# Mutating a nanobody against a Flavobacterium PKD domain-containing protein

Our target is a PKD domain-containing protein from Flavobacterium.

Target sequence: MHNSTDTNFPKLMNYSVEYSGTGTLAEVKWNFGDGTTGAGTVVTHMYTAAGTYEAKADVTIKKEGSECTSTLKRTVTVD

Starting nanobody, numbered sequentially like the target: DVQLQASGGGSVQAGGSLRLSCVASQNIEDFYSMGWYRQVPGSQRERVALIIDGRAYYAGSVEGRFTISRDNAKNSIYLQMNNLKPEDSAVYYCRAIRGREYWGQGTQVTVSS

Backbone model:
């Protein structure tokens, strides 16, 4: 899980997930910590207020007919 | 797979206007985010305007001068650039996000004083 800010957009946060294992990255679901959600391996989210948020990514990997979902977390601050 | 085609660049004098177009190879109705970036050679690309969830946002340096818009019927987004300044000279790229990110080729904008 990776996040980055944007100098031109103080309340914007870029999020991404990379997977290099032997399975297939089937799904990524996001909770941005402000009551909103998103989907996909790359998302760009605009927060409405400055603050500290806990972002979560639920990553689902398919391998040999099985599924495994892991939750990744990151505390982020936007101005 | 989505392909983006940017066009509409050119040369204008300061104070002039240009309208950039970005046409997608697929319906854009369900795209999460679409936007415009620009880059001067040797520098990082910088985001100048974007649409997220139907709302438009702008970098401070272009706010009030640039307008981003979307036409779902033509699978296109536009950047109307008014009151252009020499510092707006750059290669402009469109970007779209639906599951992953997609980039168009650049279109050159040159503003002479």

Every structure and binding outcome here comes from computation, and none has been measured.

## Tyrosine 57 to aspartate

Let's begin in the binder's CDR2, where Tyr57 rests against the target's Phe9 and Met46. Aspartate here is predicted to impair binding, and the variant cannot be placed reliably on the target. A short, charged side chain is probably a poor partner for those hydrophobic residues, so we keep tyrosine.

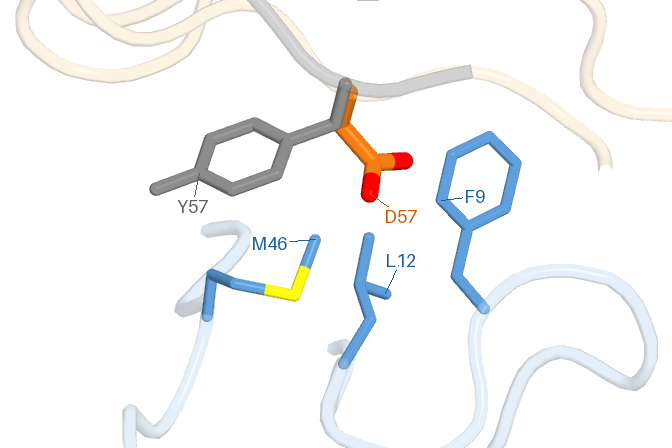
Tyrosine 57 to aspartate, laid onto the earlier design's pose, with the old side chain gray, the new one orange and the target's Phe9, Leu12 and Met46 blue. Each close-up shows one of several predicted models, with close polar atoms joined by dashes; the discussion ignores those that don't recur across predictions.

## Arginine 95 to lysine

Over in CDR3, Arg95 only grazes the target's Val42 and Thr44. Lysine is predicted to be harmless, with no real gain. It makes no consistent contact itself, while the binder's Glu101 now meets Val42. This position seems to contribute little, and arginine stays.

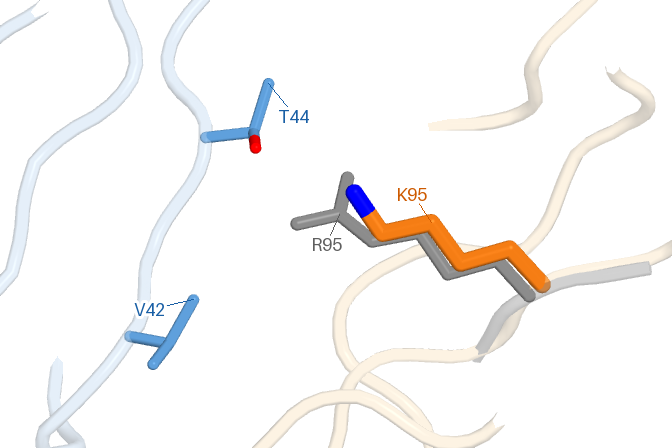
Arginine 95 to lysine, with the target's Val42 and Thr44.

## Glycine 99 to methionine

Gly99, also in CDR3, hydrogen-bonds through its backbone to the target's Thr41 and Val42. With methionine, predicted binding is about unchanged. The modelled pose is too uncertain to tell us what the new side chain does, and we stay with glycine.

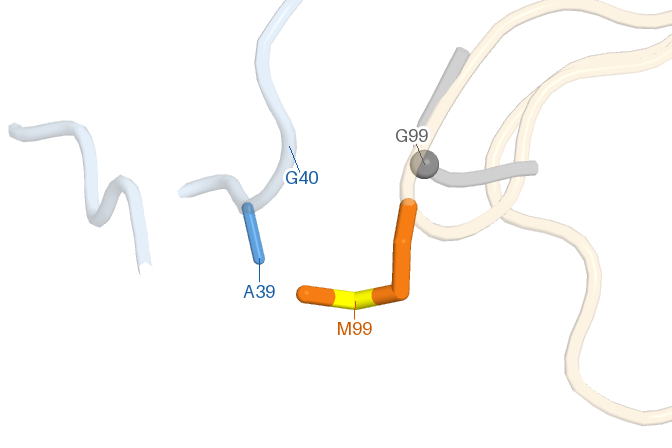
Glycine 99 to methionine, with the target's Ala39 and Gly40.

## Tyrosine 57 to tryptophan

Back at Tyr57, we offer the target's Phe9 and Met46 a larger ring. The result is a poorer predicted binder, with no dependable pose. Being aromatic is evidently not enough, and tyrosine's particular size and shape may matter.

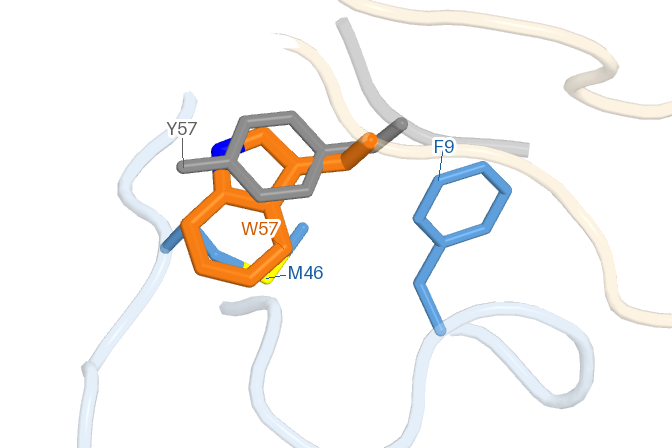
Tyrosine 57 to tryptophan, with the target's Phe9 and Met46.

## Tyrosine 57 to serine

Now we replace that same ring, lying against the target's Phe9 and Met46, with a small, neutral side chain. Serine is predicted to be harmful, and again the placement is uncertain. With charged, larger and smaller replacements all falling short, I infer that tyrosine fits this patch well. We are still working from the starting design.

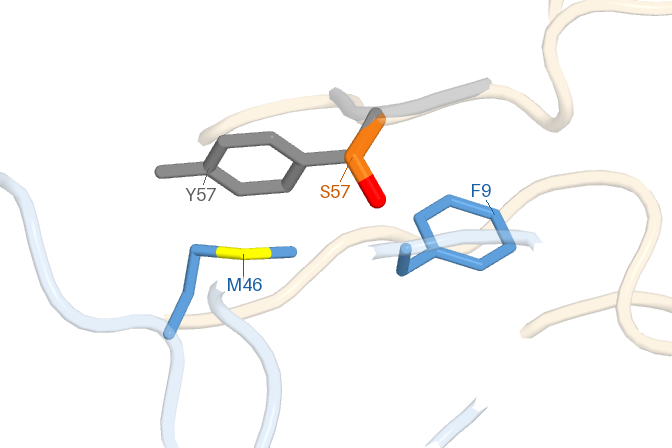
Tyrosine 57 to serine, laid onto the earlier design's pose, with the target's Phe9 and Met46.

## Tyrosine 58 to serine

Move one residue along CDR2 to Tyr58, which just brushes the target's Phe9. Serine here is predicted to improve binding, giving us a new best design so far. It brushes Phe9 just as lightly, so the contacts don't explain the gain. Notice, though, how differently the same substitution fares at neighboring positions.

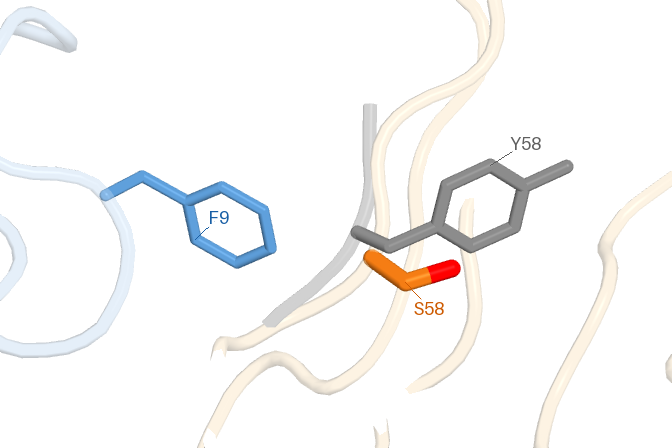
Tyrosine 58 to serine, with the target's Phe9.

## Leucine 50 to arginine

Leu50, in CDR2, nestles against the target's Phe9 and Leu12. In the predictions, the arginine variant scores far below the best design so far, and no trustworthy pose emerges. A long, charged side chain probably cannot settle into a hydrophobic space that suits leucine. We keep Leu50.

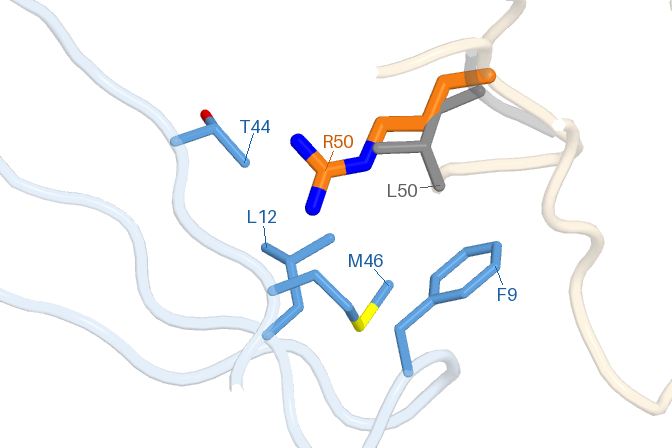
Leucine 50 to arginine, laid onto the earlier design's pose, with the target's Phe9, Leu12, Thr44 and Met46.

## Glycine 99 to asparagine

In the design carrying Ser58, the binder's Gly99 hydrogen-bonds to the target's Thr41. Asparagine is predicted to impair binding. The backbone-to-backbone bond survives, but the other hydrogen bonding to Thr41 goes, and the binder's Tyr32 loses its packing against the target's Thr44. Perhaps this polar side chain unsettles the fit without adding a contact of its own. Glycine stays for the next step.

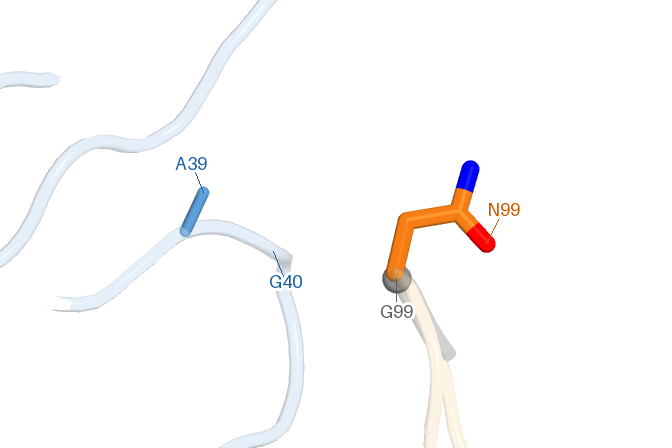
Glycine 99 to asparagine, with the target's Ala39 and Gly40.

## Arginine 100 to lysine

Next door in CDR3, Arg100 skims the target's Thr41 and Val42. Swapping one positive side chain for another leaves predicted binding about where it was. Lysine makes the same faint contacts, which suggests that arginine's particular shape matters little. The mutation is not carried forward.

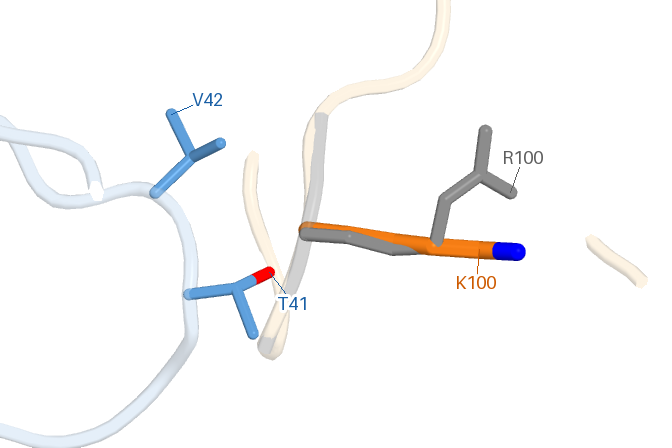
Arginine 100 to lysine, with the target's Thr41 and Val42.

## Leucine 50 to tyrosine

What about an aromatic ring where the binder's Leu50 meets the target's Phe9 and Leu12? This is a much poorer predicted binder, and its pose is unresolved. Tyrosine and arginine are both larger and more polar than leucine, so the site probably prefers something compact and nonpolar. Leucine remains.

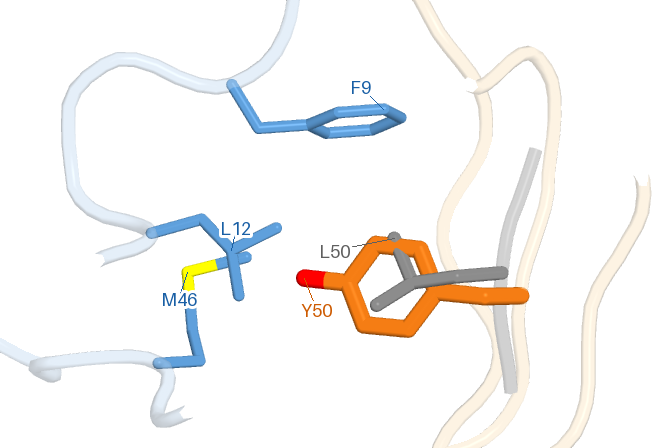
Leucine 50 to tyrosine, with the target's Phe9, Leu12 and Met46.

## Tyrosine 32 to asparagine

We turn to CDR1. Tyr32 lies against the target's Val43 and Thr44 and hydrogen-bonds to the backbone of Thr44. Asparagine is predicted to be very helpful, and it joins Ser58 in the best design so far.

Asn32 gives up the packing but keeps a hydrogen bond to that backbone. My reading is that a short amide can reach the strand's backbone without a bulky ring having to be accommodated. More contact is not always better.

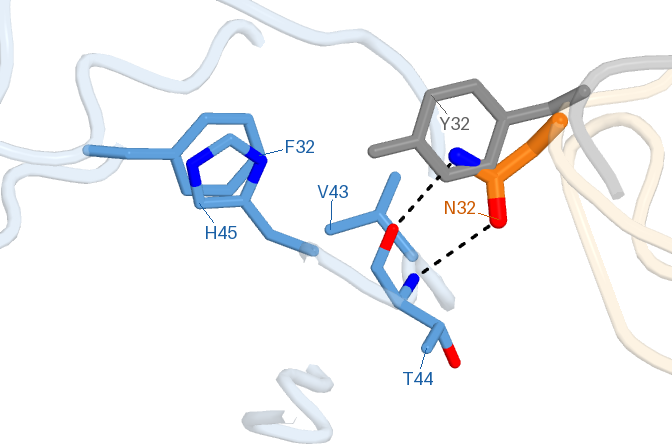
Tyrosine 32 to asparagine, with the target's Phe32, Val43, Thr44 and His45.

## Asparagine 32 to arginine

Suppose we now replace the binder's Asn32, bonded to the backbone of the target's Thr44, with a longer hydrogen-bond donor. Arginine is predicted to impair binding severely. The bond disappears, and the side chain only glances off the target's Phe32, Thr37, Gly38 and Ala39. It seems to overshoot, consistent with a position that wants a short polar residue. We keep asparagine.

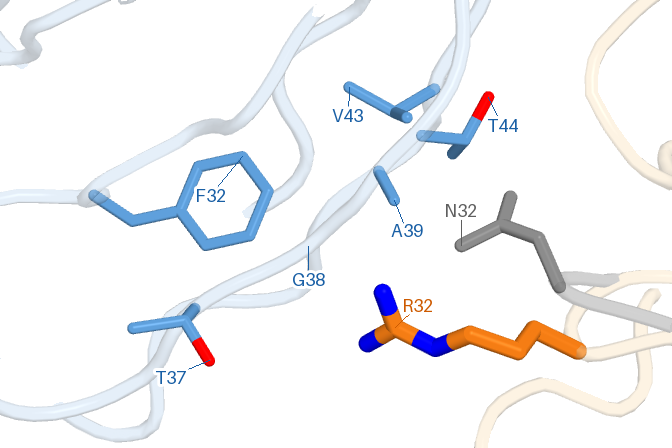
Asparagine 32 to arginine, with the target's Phe32, Thr37, Gly38, Ala39, Val43 and Thr44.

## Glycine 99 to leucine

With Asn32 and Ser58 in place, the binder's Gly99 makes backbone hydrogen bonds to the target's Thr41 and Val42. Leucine gives a better predicted binder, and we carry it forward.

The bond to Val42 goes, but those to Thr41 remain, and the new side chain covers the target's Ala39 and Gly40. Those small residues plausibly leave room for a nonpolar group. Methionine brought no gain earlier, so leucine's branched shape may matter, or the intervening mutations may have changed the fit.

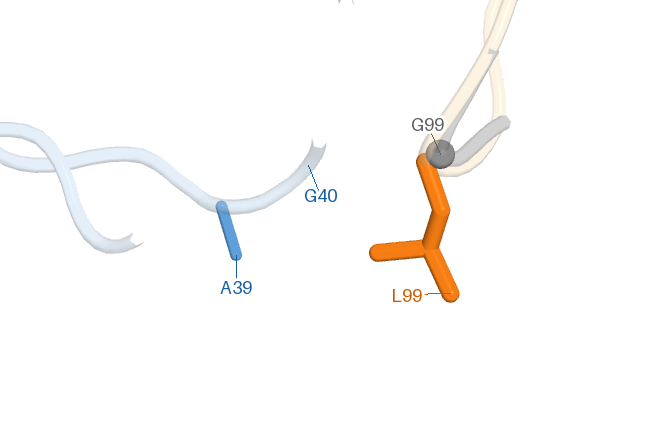
Glycine 99 to leucine, with the target's Ala39 and Gly40.

## Serine 33 to isoleucine

Ser33, in CDR1, makes only slight contact with the target's Thr44. Isoleucine here is predicted to be very harmful. It does press against the target's Val43 and Thr44, and the binder's Leu50 gains contact with Phe9. But look at the cost: the binder's Asn32 loses its bond to Thr44, and its Ile52 loses contact with Thr44 and His45. The extra bulk probably pushes these residues off the strand, so serine stays.

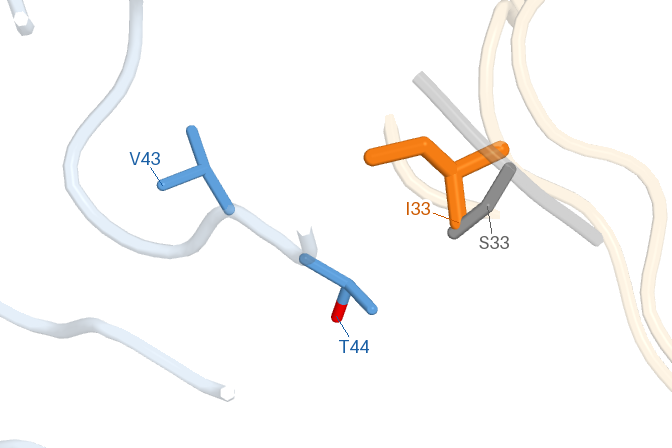
Serine 33 to isoleucine, with the target's Val43 and Thr44.

## Leucine 99 to aspartate

The binder's Leu99 covers the target's Ala39 and Gly40 while its backbone bonds to Thr41. With aspartate, the design scores far below the best design so far in predicted binding. The backbone bonds persist, but the packing is gone. Together with asparagine, this suggests that short polar side chains suit the patch poorly. We retain leucine.

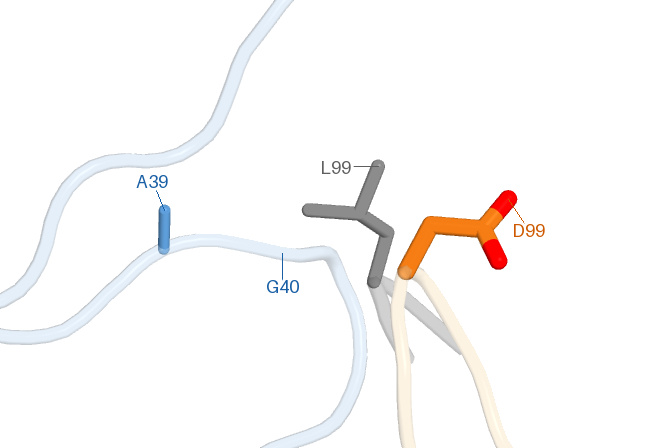
Leucine 99 to aspartate, with the target's Ala39 and Gly40.

## Arginine 100 to serine

Here we remove both length and charge from the binder's Arg100, which lightly touches the target's Thr41 and Val42. The mutation is predicted to be harmless, though no improvement. Serine keeps the same marginal contacts, so neither property seems important here. We leave arginine in place.

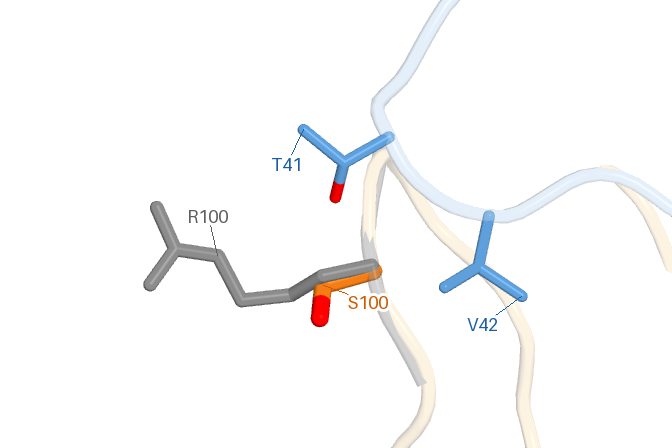
Arginine 100 to serine, with the target's Thr41 and Val42.

## Alanine 59 to tyrosine

Ala59, in CDR2, sits against Asn8 and Phe9 in a target loop. Tyrosine makes a far poorer predicted binder. It touches the same residues, so the contacts alone don't explain the drop. Possibly the ring crowds a spot where a methyl group fits. Alanine stays.

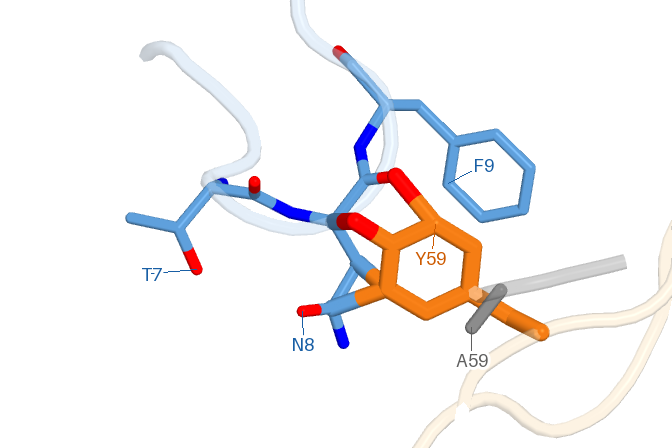
Alanine 59 to tyrosine, with the target's Thr7, Asn8 and Phe9.

## The resulting design

The best design overall carries tyrosine 32 to asparagine, tyrosine 58 to serine and glycine 99 to leucine. It is a far better predicted binder than our starting nanobody, and its interface is modelled with confidence.

Final sequence: DVQLQASGGGSVQAGGSLRLSCVASQNIEDFNSMGWYRQVPGSQRERVALIIDGRAYSAGSVEGRFTISRDNAKNSIYLQMNNLKPEDSAVYYCRAIRLREYWGQGTQVTVSS

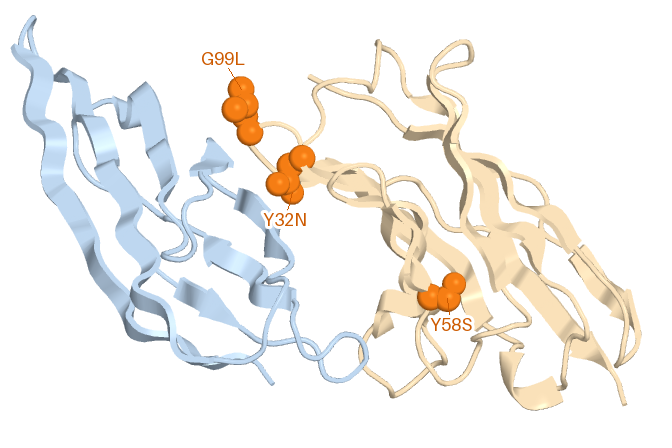
The whole final complex, with the target pale blue, the binder pale orange and the side chains that differ from the start as orange spheres.

## What this target wants from a binder

Around the target's Phe9, Leu12 and Met46, the predictions favor closely fitted hydrophobic contacts: a compact leucine at binder position 50, tyrosine at 57 and a small alanine at 59. They also favor serine over tyrosine at 58, for reasons that remain unclear. Nearby, the framework's Arg47 forms a salt bridge with the target's Asp6, hydrogen-bonds to Asn8 and Asn14, and lies against Phe9 and Leu12. No step tests its importance.

Along the target's strand from Val42 to Met46, the predictions favor a short polar residue at binder position 32, bonding to the Thr44 backbone, with a small neighbor at 33. The binder's Ile52 and Ile97, also untested, supply nonpolar contact there. At binder position 99 they favor leucine, which covers the target's Ala39 and Gly40 while its backbone holds Thr41.

Binder positions 95 and 100 look tolerant of the changes tried. What the predictions discourage is added bulk at 33, 50 and 59, arginine at 32, short polar or acidic side chains at 99, and giving up the tyrosine at 57.